Designing a minibinder against Endonuclease V

Target, Endonuclease V: MTRINLVPPEELSRQHLVAEYRELPRIFALVRAAQGKGLKPANLKAPTTYVLGRGHMLFFYDKCMFLLRRQQSLIREMRRRGYDPKFDYPNDLIVGLEQHWLGDYEPTNEARALNRARIKERS

Starting binder: QNEEDDENFSLFQKYFNILSKLIKNGGSKEEMKEYYEKAKKYAKKTGNSKQFLSVLEFAREYIER

Modelled complex:
Amino acid sequence: MTRINLVPPEELSRQHLVAEYRELPRIFALVRAAQGKGLKPANLKAPTTYVLGRGHMLFFYDKCMFLLRRQQSLIREMRRRGYDPKFDYPNDLIVGLEQHWLGDYEPTNEARALNRARIKERS
Amino acid sequence: QNEEDDENFSLFQKYFNILSKLIKNGGSKEEMKEYYEKAKKYAKKTGNSKQFLSVLEFAREYIER
């Protein structure tokens, strides 16, 4: 299962929506661990594009503002569906992160298509 | 310029973090509004204002509920 999707949360099944909501916050812990080791984005040799396999998480390490916005969107959709997510205020996920991790990301149409094909494959 | 941007980011971070703690710990709505406005002020002054304002907007749902 892809840990981070790119499609709007309303397109996700219940299982995929809940799974991403649970998994996405783990990236911030990985970024904190990298920061604690003195690593910076330039040291990571991350993929330059969205990928489904090796490097999937690493691609996102310097895109934490995208990740936070994504988590907010997942929570909003869970609320709309009546799921009542327990951890529903994600903004403290970026506390203590250095600015170079707090980048944004705009998915390309190609990246979204890759994600949609994977989601369809796993439906 | 760059020093001012770093200072603005640090102030944004300070107020954003205080606001987040107030919301999670059940602080007063008046304190939440105060720190929301302070965080918003400094978010606007950063080179990445659109993204910082976007994530900050989520807090309004808790302040206004």
């Amino acid at each position: 299962m892809t840990r981070i999707n790119l499609v709007p949360p309303e397109e996700l099944s219940r299982q995929h929506l809940v799974a991403e909501y649970r998994e996405l916050p783990r990236i911030f812990a990985l970024v904190r661990a990298a920061q604690g080791k003195g690593l910076k984005p330039a040291n990571l040799k991350a993929p330059t594009t969205y990928v489904l396999g090796r490097g999937h998480m690493l691609f996102f390490y310097d895109k934490c503002m995208f990740l936070l916005r994504r988590q907010q969107s997942l929570i909003r959709e869970m609320r709309r569906r009546g799921y009542d997510p327990k951890f529903d205020y994600p903004n403290d996920l970026i506390v203590g992160l250095e600015q170079h991790w707090l980048g944004d990301y705009e998915p390309t149409n190609e990246a979204r298509a890759l994600n949609r094909a994977r989601i369809k494959e796993r439906s | 310029q760059n020093e001012e941007d770093d200072e603005n980011f640090s102030l944004f971070q300070k107020y954003f973090n205080i606001l987040s703690k107030l919301i999670k710990n059940g602080g007063s709505k008046e304190e939440m509004k105060e720190y929301y406005e302070k965080a918003k002020k400094y978010a606007k002054k950063t080179g990445n204002s659109k993204q910082f304002l976007s994530v900050l907007e989520f807090a309004r749902e808790y302040i206004e509920r």

Every structure and every effect described here is computed, not measured.

1. Would Q13->M leave the binder holding the target any differently from the starting design, the first baseline? Prediction: Yes, more strongly. In binder helix 1, Q13 hydrogen-bonds to the backbone of target L97, whereas methionine rests against target I94. A flexible nonpolar side chain probably suits this hydrophobic patch better than an amide. This mutant becomes the baseline.

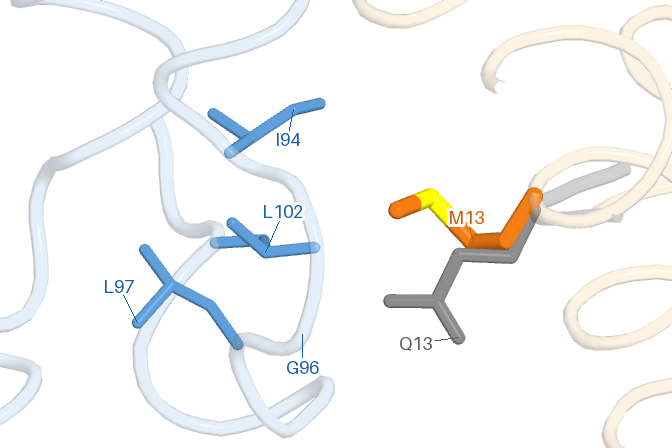
Q13->M near target I94, L97 and L102, with the old side chain gray, the new one orange and target residues blue. Each close-up shows one of several predicted models, with close polar atoms joined by dashes; the description keeps to bonds found in a majority of the models.

2. Identify the impact of S54->Y, A59->M and E61->Q, all in helix 3, on binding strength. Prediction: It decreases sharply. Y54 reaches target R69 and R76, which serine hardly or never touches, and position 59 shifts from target Y89 to N91. However, Q61 trades salt bridges with target R76 and R79 for a hydrogen bond to R79, and binder F58 leaves target Y89. Lost charge pairing and added bulk may both matter. The baseline stays.

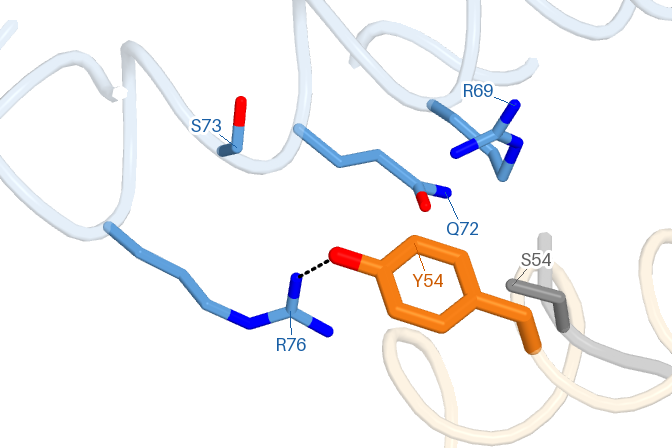
S54->Y beside target R69, Q72 and R76.

3. Classify the effect of Y62->L on interface affinity: enhancing, neutral, or detrimental? Prediction: Detrimental. Leucine still lies against target Y89 but cannot make the tyrosine's hydrogen bonds to target R79 and the D88 backbone. Binder E61 also loses its salt bridge to R79. In this design, the tyrosine may help organize the polar contacts around that arginine. The replacement is dropped.

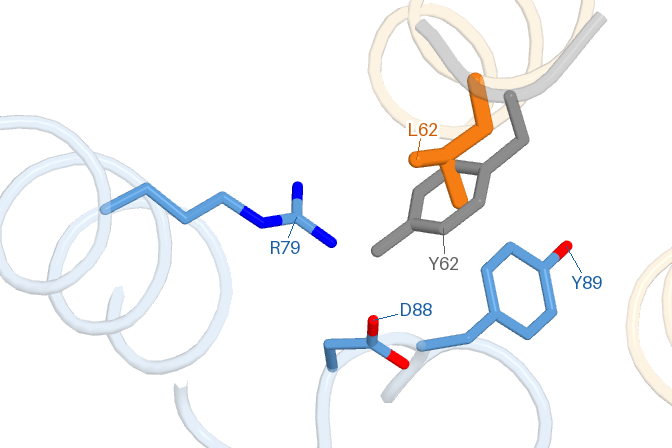
Y62->L with target R79, D88 and Y89.

4. Is the interaction with the target likely to be reinforced by N17->K, S20->N and F52->Y? Prediction: Yes, likely reinforced. Positions 17 and 52 keep their partners, target V95 and M65. Where S20 simply sits against target D92, N20 hydrogen-bonds to Y89 and D92 and packs against Y89 and N91. Binder M13 moves from target I94 to V95, which binder F16 now also touches. An amide that both donates and accepts hydrogen bonds plausibly helps, though its share is not isolated. All three replacements enter the baseline.

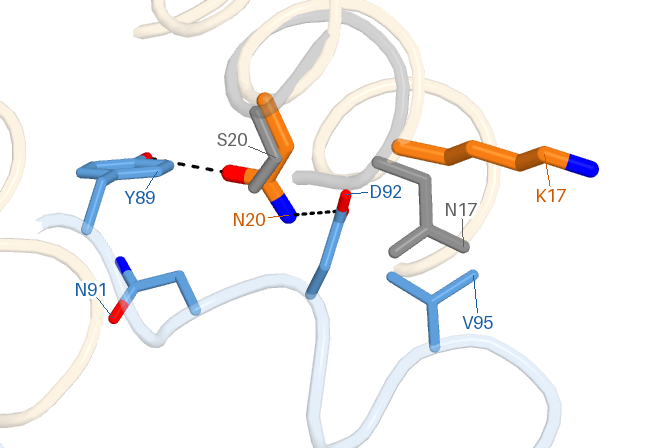
S20->N and N17->K with target Y89, N91, D92 and V95.

5. Do F58->L and E61->F weaken binding? Prediction: Yes, greatly. Binder F58 spans target Q72, R76, Y89 and P90, and the smaller leucine no longer reaches R76. F61 gives up the salt bridges to target R76 and R79 and finds no stable partner. Stripping both an aromatic ring and a negative charge from around R76 is a likely explanation. Neither replacement is kept.

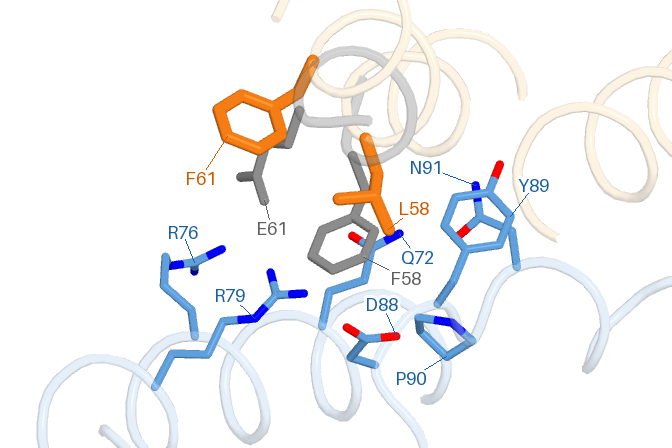
F58->L and E61->F near target Q72, R76, R79, Y89 and P90.

6. Weaker or stronger: the binder with M13->W and L19->M? Prediction: Much weaker. Tryptophan extends position 13's reach from target V95 to I94 and L102, while position 19 only grazes target Y89 either way. Yet binder N20 and V55 each lose a contact with target N91. The rigid, bulky indole may push the binder out of its fit despite touching more of the target. The baseline is unchanged.

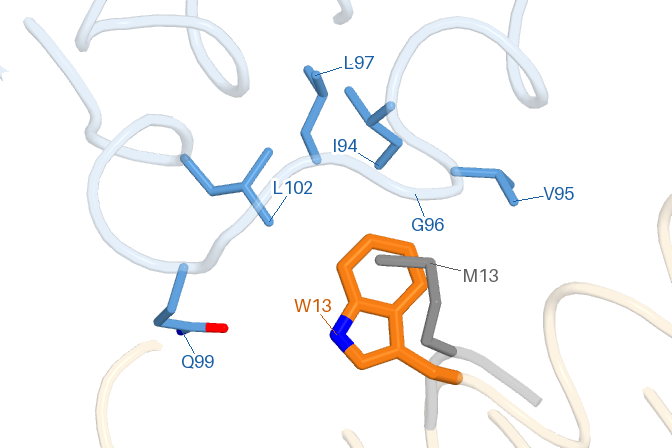
M13->W among target I94, V95 and L102.

7. Would D6->E and Q51->A make the binder hold the target any differently from the baseline? Prediction: Yes, more strongly. At the start of helix 3, Q51 lies against target D104, and alanine touches both D104 and M65. E6 just brushes target Q99, where D6 has no lasting contact. A small, helix-favoring residue at 51 may seat more easily, although the two replacements are not separated. Both are carried forward.

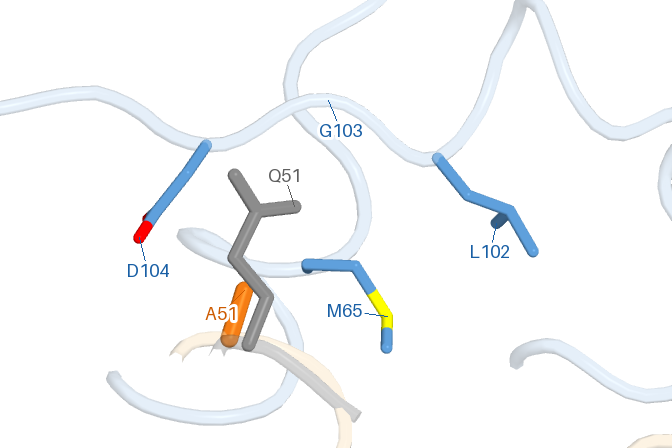
Q51->A near target M65 and D104.

8. Identify the impact of Y52->F on binding strength. Prediction: It is unaffected. Either ring packs against target M65. Phenylalanine also touches target L102, and binder N48 gains a hydrogen bond to the L102 backbone, without evident benefit. The hydroxyl appears dispensable, suggesting that F52->Y contributed little to mutant 4. The baseline retains Y52.

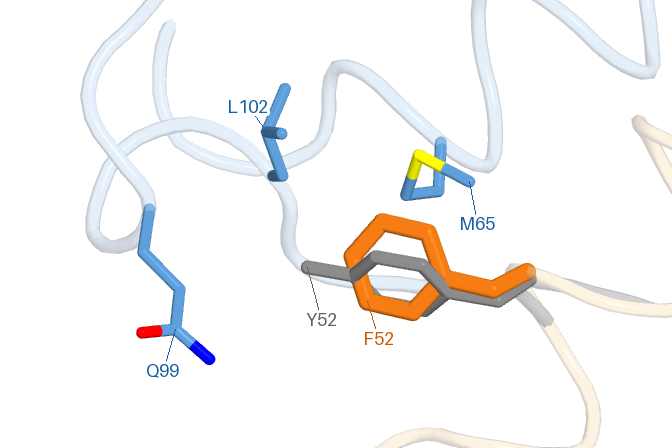
Y52->F beside target M65 and L102.

9. Are A59->S and Y62->T enhancing, neutral, or detrimental for affinity? Prediction: Neutral. Serine turns glancing contacts with target Y89 and N91 into hydrogen bonds. Threonine stays against Y89 but loses the tyrosine's bond to the target D88 backbone. Gain and loss may cancel, or both may be minor, since Y62 in this baseline already lacks its bond to target R79. Neither replacement is adopted.

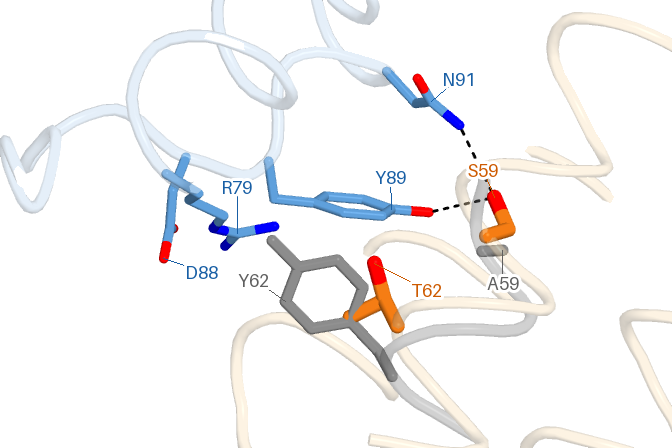
Y62->T and A59->S with target D88, Y89 and N91.

10. Are D5->N and S49->K likely to reinforce the interaction? Prediction: No, it is likely left as is. Near the binder's N-terminus, the hydrogen bond from D5 to target Q99 fades to a faint contact. Position 49 has no persistent partner as either serine or lysine. A bond at the rim, probably competing with water, seems to be worth little. The baseline stands.

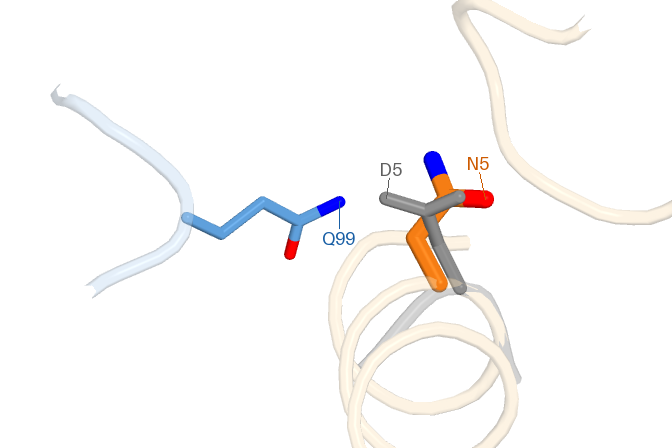
D5->N next to target Q99.

11. Do D5->N, M32->K and Y62->T weaken binding? Prediction: No, binding looks unaffected. This time N5 keeps the hydrogen bond to target Q99, and position 32 in helix 2 stays clear of the target. T62 again holds target Y89 without bonding to D88, now with no S59 to compensate, so that bond appears optional. The contacts do not fully explain why threonine is tolerated when leucine was not. Nothing is carried forward.

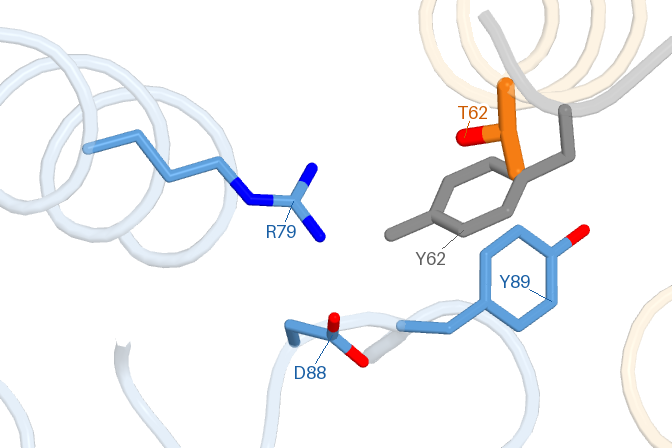
Y62->T near target R79, D88 and Y89.

12. Weaker or stronger: the binder with N20->V, K24->N and Y62->W? Prediction: Weaker. Valine touches target N91 and D92 but cannot make asparagine's hydrogen bonds to Y89 and D92. N24 loses the lysine's salt bridge to D92 and most of its contact with Y89. W62 packs against target D88 instead of hydrogen-bonding to it. Leaving the D92 carboxylate without these polar partners is a plausible cost. The mutant is set aside.

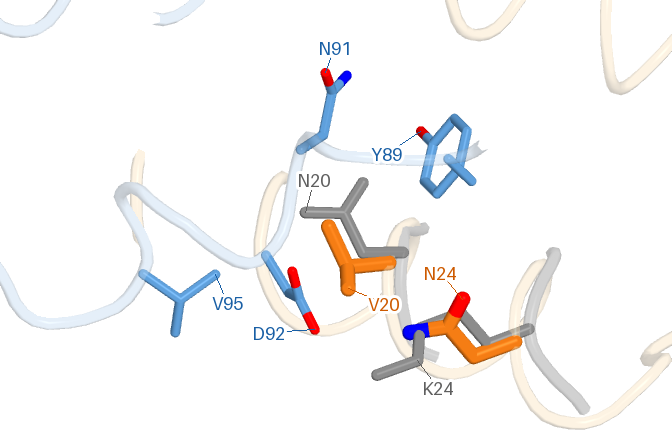
N20->V and K24->N with target Y89, N91 and D92.

13. Would N2->A and E57->D change how the binder holds the target? Prediction: No, it binds essentially no differently. Position 2 makes no lasting contact before or after. D57 skims target R76, which E57 does not engage, and preserves the negative charge. Both positions seem peripheral, and the baseline remains.

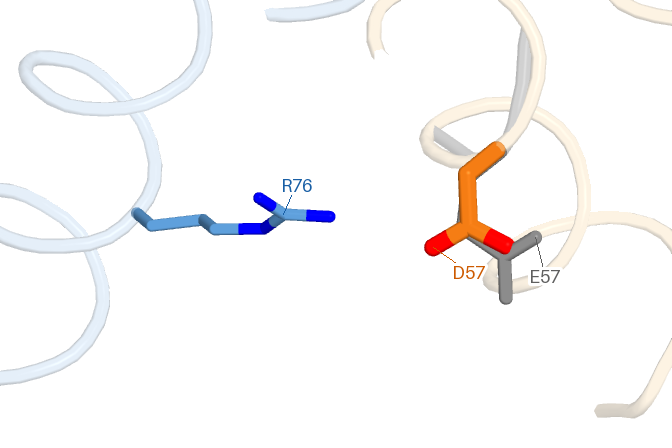
E57->D near target R76.

14. Identify the impact of K24->T and R65->E on binding strength. Prediction: It is unaffected. Threonine forfeits the salt bridge to target D92 and only brushes Y89. At the binder's C-terminus, R65 sits near the like-charged target R79; glutamate removes that pairing but forms no stable contact. Relief of repulsion may offset the lost bridge, or neither may matter much. Both original residues stay.

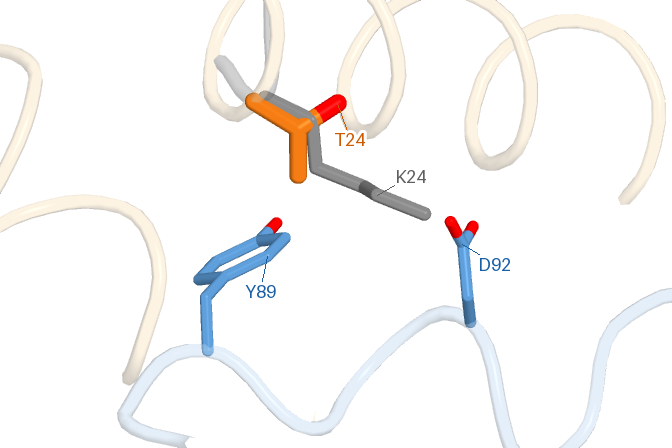
K24->T beside target Y89 and D92.

15. Classify the effect of N20->R and R65->N on affinity: enhancing, neutral, or detrimental? Prediction: Detrimental. R20 gains a salt bridge to target D92 but lacks asparagine's hydrogen bond to Y89 and its contact with N91. Binder K24 and F58 also come off target Y89, and binder M13 off target V95. N65 merely removes the like charge near target R79, so the long arginine at 20 is the likelier cause. The baseline holds.

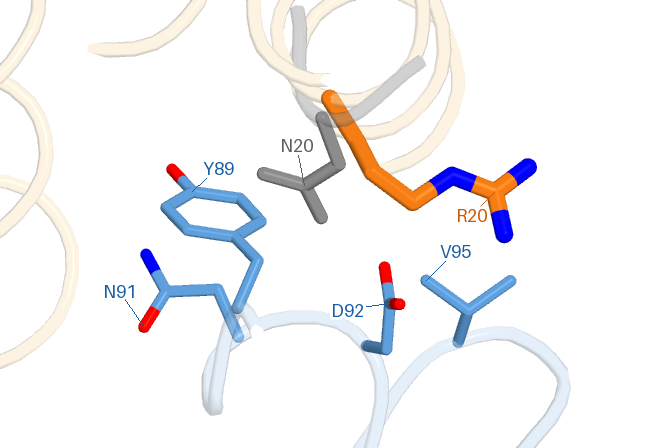
N20->R with target Y89, N91 and D92.

16. Is the interaction likely to be reinforced by D5->S, F9->S and N20->H? Prediction: No, likely undermined, and severely. S5 preserves the hydrogen bond to target Q99, but S9 loses the phenylalanine's contact with target L102. H20 rests against target Y89 and D92 without asparagine's hydrogen bonds, and binder F16 slips off target V95. Helix 1 probably suffers from losing nonpolar and polar contacts together. None of these replacements is retained.

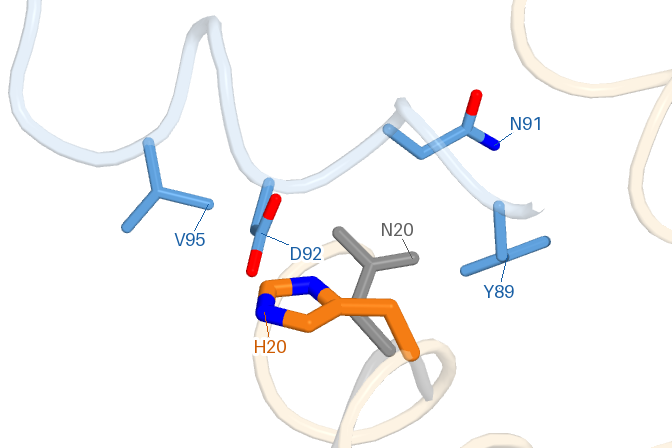
N20->H near target Y89, N91 and D92.

17. Do V55->H, F58->D and E61->Y weaken binding? Prediction: Yes, by a wide margin. H55 still touches target M65 and L68 and bonds to Q72 and N91, but loses valine's contact with R69. Of the phenylalanine's partners, D58 keeps only target Q72, and Y61 abandons the salt bridge to target R76. Polar side chains at 55 and 58 likely substitute poorly for nonpolar packing. The baseline is kept.

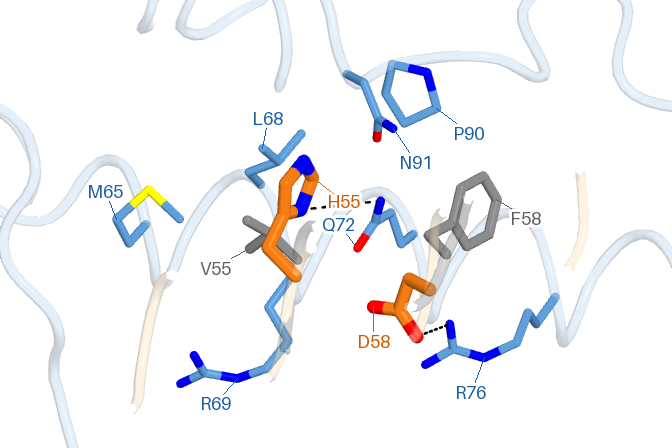
V55->H and F58->D among target M65, L68, Q72, R76 and N91.

18. Weaker or stronger: the binder with F9->L, V55->A and F58->Q? Prediction: Far weaker. L9 no longer reaches target L102. A55 keeps a backbone hydrogen bond to target N91 but loses valine's packing against M65, L68 and R69. Q58 bonds to the target D88 backbone yet loses R76. Because binder E61 is unchanged, reduced hydrophobic packing appears sufficient for a large drop. This mutant is not adopted.

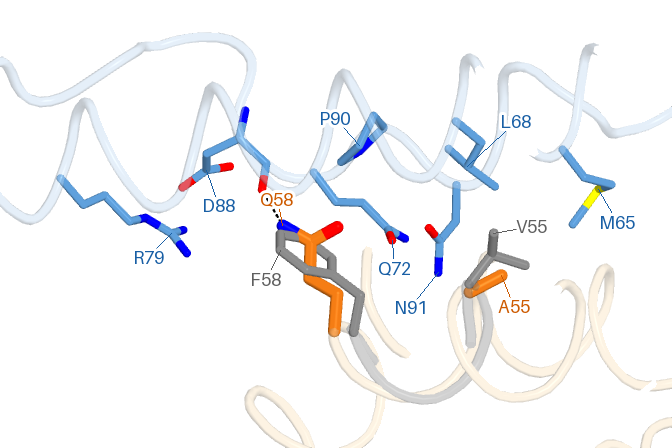
F58->Q and V55->A with target M65, L68, Q72, D88 and N91.

The best design is mutant 7, carrying D6->E, Q13->M, N17->K, S20->N, Q51->A and F52->Y. It is predicted to bind far better than the starting design, with a confidently modelled interface.

Final binder: QNEEDEENFSLFMKYFKILNKLIKNGGSKEEMKEYYEKAKKYAKKTGNSKAYLSVLEFAREYIER

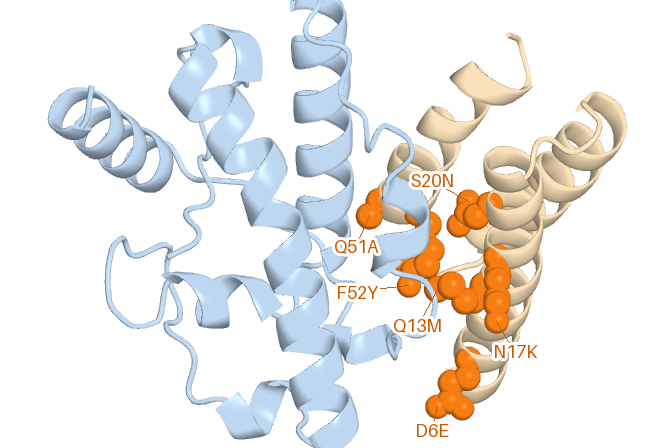
The whole final complex, with the target pale blue, the binder pale orange and side chains that differ from the start as orange spheres.

For this target, the predictions favor nonpolar packing from helices 1 and 3, supported by a few well-placed polar groups. On helix 1, they favor F9 against target L102, flexible M13 and aromatic F16 at the target's I94 and V95 patch, and a compact amide, N20, bonding to target Y89 and D92. On helix 3, they favor small A51 and an aromatic residue at 52 by target M65, V55 against target M65, L68 and R69, F58 across target Q72, R76, Y89 and P90, and acidic E61 facing target R76. Binder position 62 accepts tyrosine or threonine, while positions 2, 5, 32, 49 and 57 appear tolerant.

The predictions disfavor leucine at 62 and, on evidence from combined replacements, tryptophan at 13, valine, arginine or histidine at 20, smaller or polar residues at 9, 55 and 58, and loss of the charge at 61. Added contacts seem to be of little use when they displace existing ones.